The target is a STAS/SEC14 domain-containing protein from unclassified Sphingobacteriales.

Target sequence: MNVIIHHEKFKLSVLEDSHLQLSVSGDLHQLEVESIFIGLEQGLEQLRRADGKKVLLADVTKLADVHASGRRVVFLRLYNLGFDRIACFGRTSYIKYLIQFIIIGLRMSDRIRYFESEAAAREWLNS

Starting minibinder: MSLEEELEKAARKYLKKSPNPFDIFEAAYYVFRRALEEFNDDEETAEELFKILKELFKEFLEELE

Co-folded model of the target and the binder:
Amino acid sequence: MNVIIHHEKFKLSVLEDSHLQLSVSGDLHQLEVESIFIGLEQGLEQLRRADGKKVLLADVTKLADVHASGRRVVFLRLYNLGFDRIACFGRTSYIKYLIQFIIIGLRMSDRIRYFESEAAAREWLNS
Amino acid sequence: MSLEEELEKAARKYLKKSPNPFDIFEAAYYVFRRALEEFNDDEETAEELFKILKELFKEFLEELE
Repeated sequence: MNVIIHHEKFKLSVLEDSHLQLSVSGDLHQLEVESIFIGLEQGLEQLRRADGKKVLLADVTKLADVHASGRRVVFLRLYNLGFDRIACFGRTSYIKYLIQFIIIGLRMSDRIRYFESEAAAREWLNS
Repeated sequence: MSLEEELEKAARKYLKKSPNPFDIFEAAYYVFRRALEEFNDDEETAEELFKILKELFKEFLEELE
């Protein structure tokens, strides 16, 4: 697994034959979210799945908030990266609902799901 | 006034004059956050508020088309 970002609030790695793996914590603003997207682009260039699909596992368990400036970056950047599947996992919290609103706004309901456990998220990604 | 009507009124209050899809998302999410803070911040309340605001959010997006 190759580490692309090692930051106090977020870590991004590539398992080349499988998926990008992201974890995030704390409060995210524009600069943090932009850095994550730069890393996601770099990780997608390294991903070598046999089926050619773009797959992300995102741990948002420790995510406290994404501020409006960061949410705007998500709306501008996420759809165009072309992910086939994104599995998010974390606690039952308002972050669950934030992600669900984003999924609806970006019209990605068939490609992004939120799970309350890592095991369920990994199962869906591999199904 | 029903809860649905109160939430719609609040969401429209935060909309800008010529909202884009991000503005509509922000209005729905902000109203969700504010309502959850005013009610008990529990899962059942959050689910009820989300169901209402999700449909309003979709309706507002369709009005742009």

All structures and binding effects are computational predictions, not experimental measurements.

## Round 1: F22W+F50V

Binder F22 lies against target R71, R72 and F75, and binder F50 against target Y97, Q100 and F101. F22W+F50V ranks far lower than the starting design. No reliable complex is predicted, so crowding by tryptophan cannot be distinguished from packing lost with valine.

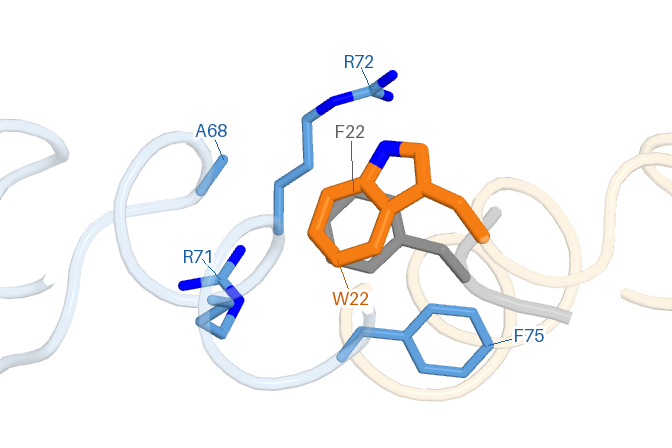
F22W near target R71, R72 and F75, with the old side chain gray, the new one orange and target residues blue. In every panel, a dashed line is a polar contact in that particular model; only those that persist from model to model count as bonds in the text.

## Round 2: R33N+L53K

Binder R33 forms a salt bridge with target D65 and touches Y94, while binder L53 contacts target F101. The replacements give a large predicted loss and an uncertain binding mode. Removing the ion pair or placing a charge against the F101 ring could each be responsible.

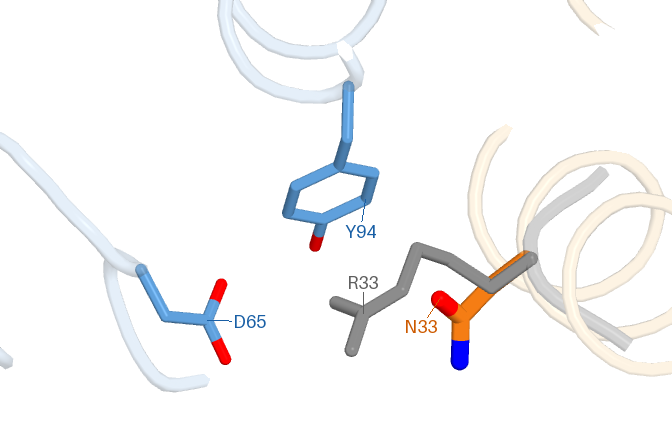
R33N beside target D65 and Y94.

## Round 3: E43P+F50I+L53I

Binder E43 touches target T92 near the like-charged E116, and binder F50 and L53 share target F101. Predicted affinity falls sharply, with no dependable placement. Proline may disturb helix 3, and the β-branched isoleucines may fit poorly around the target ring.

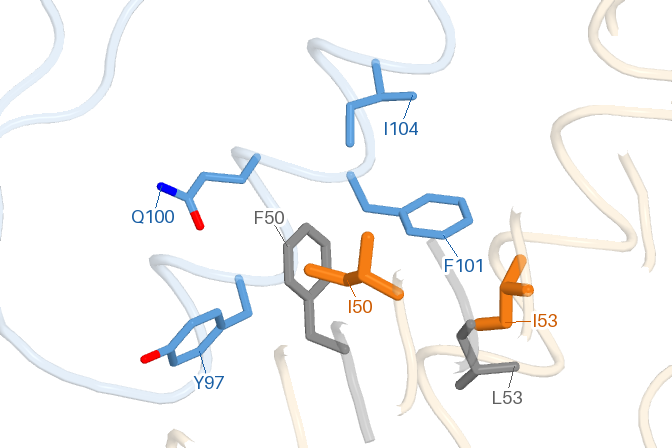
F50I+L53I with target Y97, Q100, F101 and I104.

## Round 4: R33Y+L61Y

Tyrosines replace binder R33, the partner of target D65, and binder L61, which only grazes target G105. The variant ranks much worse. Its contacts are uncertain, but it shares with round 2 the removal of the arginine, suggesting that the salt bridge matters.

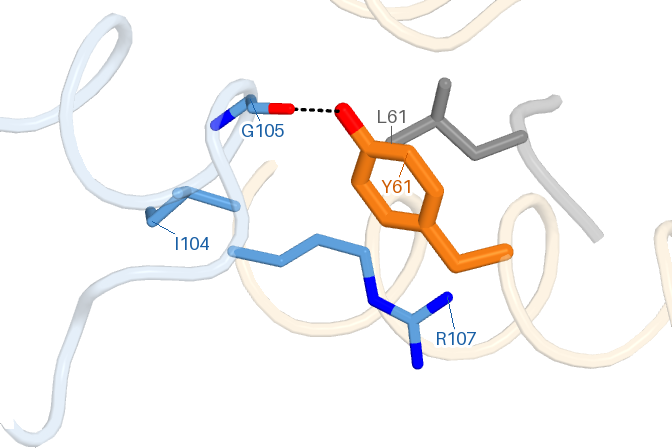
L61Y near target I104, G105 and R107.

## Round 5: E47H+F50K

Binder E47 hydrogen-bonds to target Y97, which binder F50 also covers. The pair is predicted to be strongly deleterious. No trustworthy complex emerges, although lysine is plausibly a poor substitute for a ring that contacts aromatic target residues.

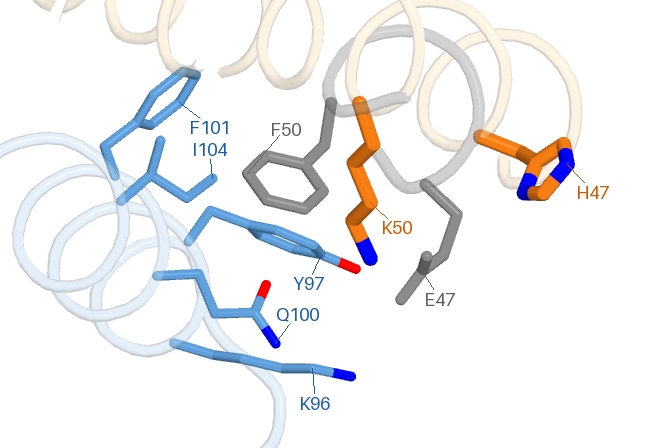
E47H+F50K, overlaid on the earlier design's pose, with target K96, Y97, Q100 and F101.

## Round 6: F22Y+F25Q

Binder F22 and F25 both contact target R71 and F75, and F25 also reaches target L98, F101 and I102. The design ranks lower. Y22 retains target R72 and F75, while Q25 keeps only target F101 and I102. Binder E26 gains packing against target R71, apparently too little to offset the reduced hydrophobic coverage.

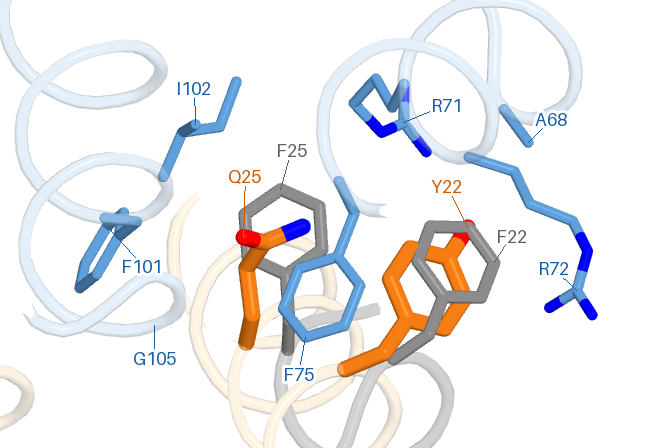
F22Y+F25Q with target R71, R72, F75, F101 and I102.

## Round 7: F25E+E47F+E65W

Binder F25 covers the target's hydrophobic patch around L98, binder E47 bonds to target Y97, and binder E65 pairs with target R107. A large predicted loss follows. The arrangement is unresolved; likely costs are a charge on a nonpolar surface and the removal of polar partners.

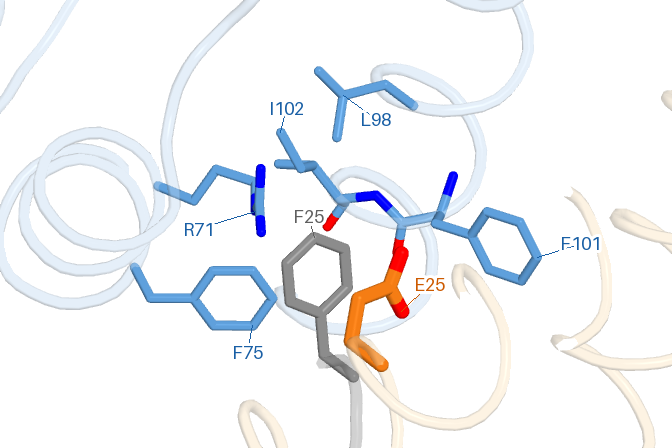
F25E, overlaid on the earlier design's pose, among target F75, L98, F101 and I102.

## Round 8: F25A+E26S+F50L

Binder F25 and F50 both meet target F101, and binder E26 forms a salt bridge with target R71. This variant ranks far below the starting design, still the running best. It cannot be placed reliably, perhaps because the smaller side chains give up both packing and charge pairing.

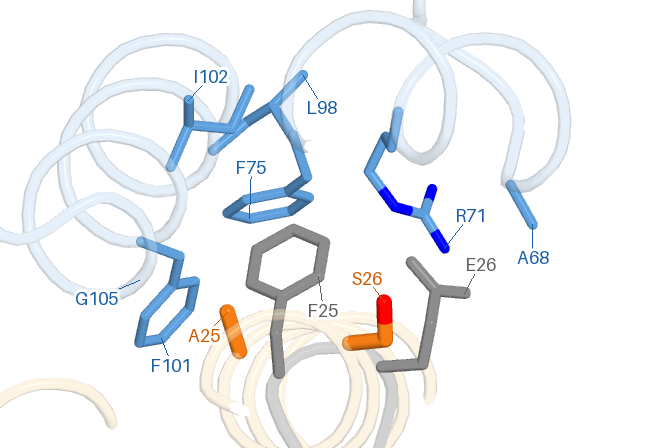
F25A+E26S facing target R71, F75, L98 and F101.

## Round 9: Y29L+F39Y

Binder Y29 rests on target R71, L98 and F101, whereas binder F39 has no persistent target contact. Predicted affinity rises, and both replacements are carried forward. L29 touches target R71, Y94 and L98, binder F32 gains target Y94, and Y39 stays off the interface. Leucine may let helix 2 settle against Y94, though its effect is not isolated.

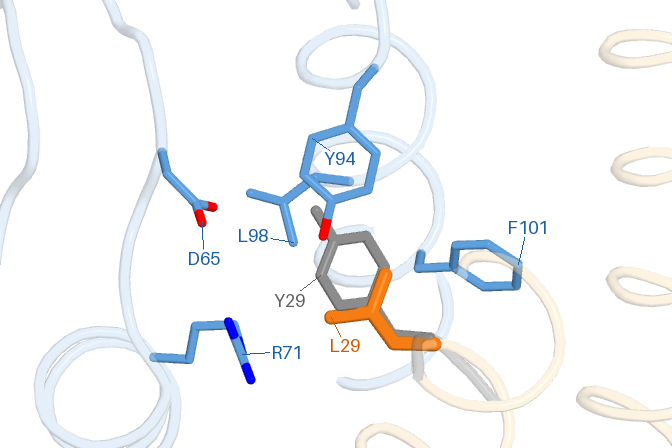
Y29L with target R71, Y94, L98 and F101.

## Round 10: F57L+E65D

Binder F57 contacts target F101, I104 and G105, and the binder's terminal E65 pairs with target R107. The result is a large predicted gain and a new running best. L57 touches only target I104, and binder D65 preserves the salt bridge. Shorter side chains might seat this end more comfortably, but the contacts do not explain the gain.

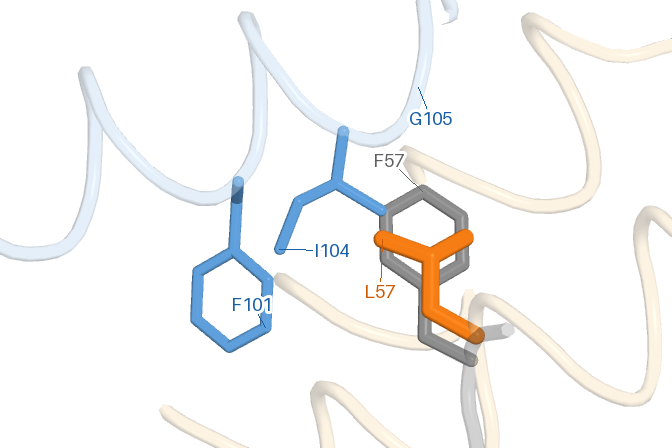
F57L beside target F101, I104 and G105.

## Round 11: A46Q+K58E

Binder A46 sits against target Y97, and binder K58 against target I104. The variant ranks much worse than the running best. Both new residues merely brush those partners; binder F32 loses target Y94, although binder L57 gains target F101. Glutamine may be too large for the alanine site, and glutamate offers less aliphatic surface than lysine.

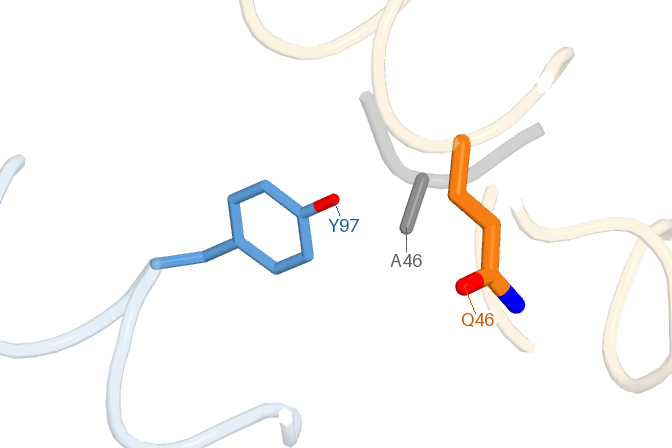
A46Q next to target Y97.

## Round 12: E26Q+E43Y

In the running best, binder E26 and E43 form salt bridges with target R71 and K96, respectively, and E43 hydrogen-bonds to target Y97. Predicted affinity falls steeply. Q26 hydrogen-bonds to R71, while Y43 contacts target S93 and Y97 and bonds to the Y94 backbone. These neutral interactions apparently cannot replace the ion pairs.

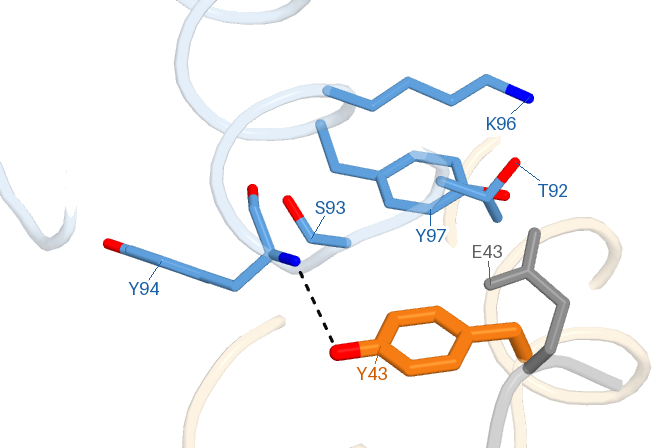
E43Y among target S93, Y94, K96 and Y97.

## Round 13: F32L+E43R

Binder F32 spans target Y94, Y97 and F101, and binder E43 pairs with target K96. Together the replacements are predicted to be highly deleterious, leaving no credible complex. Leucine probably covers the aromatic cluster less well, and arginine may repel K96.

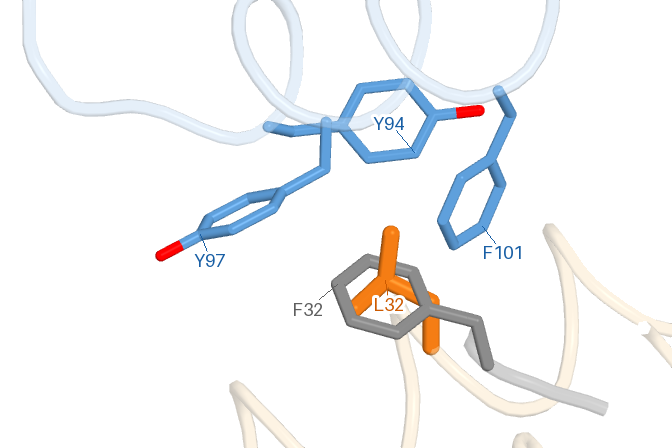
F32L facing target Y94, Y97 and F101.

## Round 14: A46S+E47K+L61F

Binder A46 and E47 contact target Y97, with E47 also pairing with target K96. Binder L61 now lies along target I104, G105 and R107, with a backbone hydrogen bond to R107. The design ranks far lower. Its geometry is uncertain, and charge reversal beside K96 is one plausible cause.

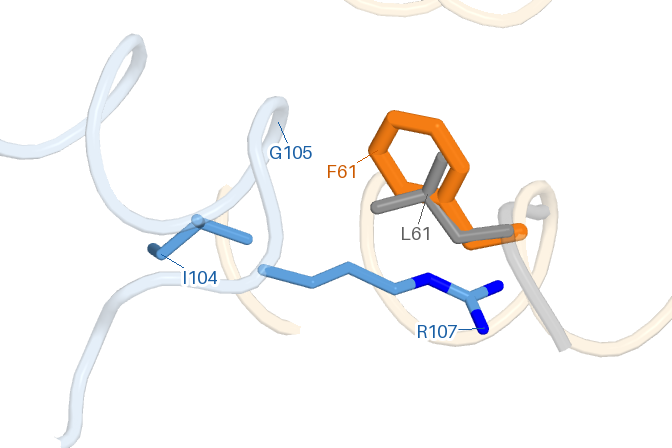
L61F with target I104, G105 and R107.

## Round 15: E47K+K54Q+L57N

Binder E47 engages target K96 and Y97, while binder K54 and L57 rest on target I104. The predicted loss is large, and no binding mode is well defined. E47K recurs from round 14, consistent with repulsion, but reduced nonpolar contact with I104 could also contribute.

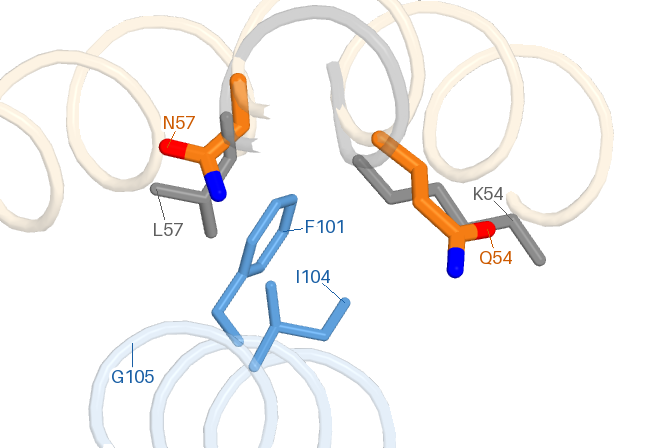
K54Q+L57N near target F101, I104 and G105.

## Round 16: E43W+F50A

These replacements remove binder E43's polar links to target K96 and Y97 and binder F50's ring from target Y97, Q100 and F101. The variant ranks worse. W43 lies against target S93, Y94 and Y97, and A50 retains only Y97. Binder K54 gains target Q100 and F101, which may partly compensate for the missing ring.

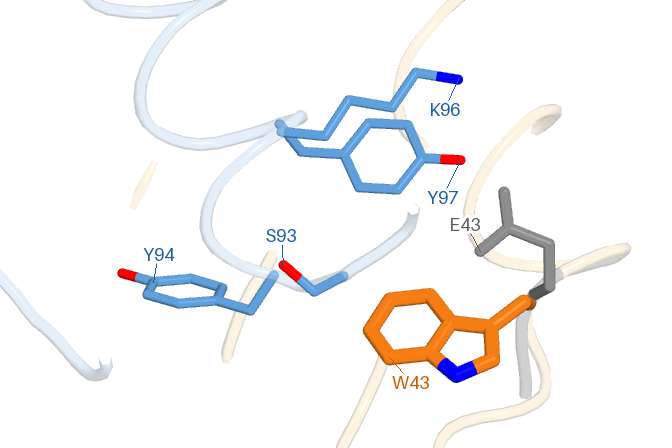
E43W with target S93, Y94, K96 and Y97.

## Round 17: A28I+F32W+L56V

Binder A28 touches target F101, binder F32 spans target Y94, Y97 and F101, and binder L56 has no lasting target contact. The combination ranks higher and is retained. I28 and W32 keep the same partners, V56 remains off the interface, and binder E47 adds packing against target Y97. The larger side chains may fill the space around the target rings better, although no replacement is tested alone.

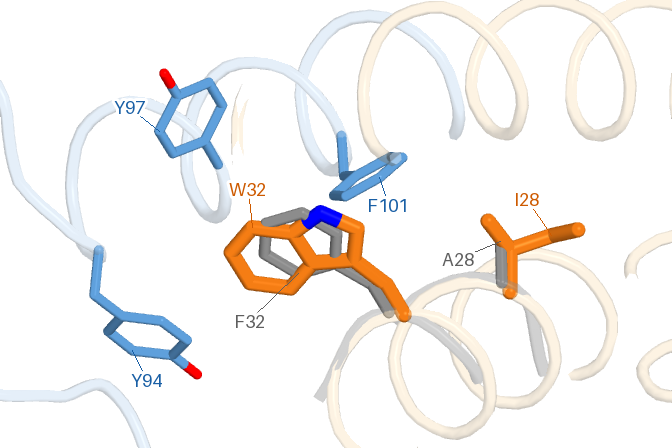
A28I+F32W against target Y94, Y97 and F101.

## Final design and target preferences

The overall best design carries A28I+Y29L+F32W+F39Y+L56V+F57L+E65D. It ranks far higher than the start, and its interface is predicted with confidence.

Final sequence: MSLEEELEKAARKYLKKSPNPFDIFEAILYVWRRALEEYNDDEETAEELFKILKEVLKEFLEELD

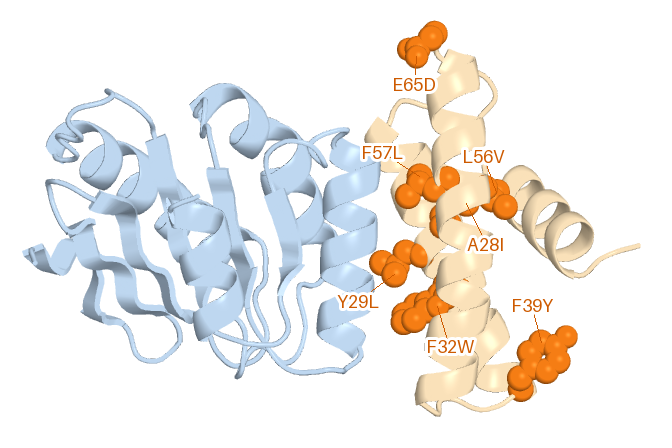
The final complex, with the target pale blue, the binder pale orange and side chains that differ from the start as orange spheres.

Because every round combines replacements, preferences at single positions are inferences. The predictions favor hydrophobic coverage of target F75, Y94, Y97, L98 and F101, supplied by aromatic binder residues at 22, 25, 32 and 50, aliphatic ones at 28, 29 and 53, and a small alanine at 46. Around target I104, they favor binder leucines at 57 and 61 and lysines at 54 and 58.

Complementary charges border this core: binder E26 pairs with target R71, binder R33 with target D65, and binder D65 with target R107, while binder glutamates at 43 and 47 suit the target's K96 and Y97. The predictions argue against neutralizing or reversing these charges, and against replacing the binder rings at 25, 32 and 50 with smaller or polar side chains.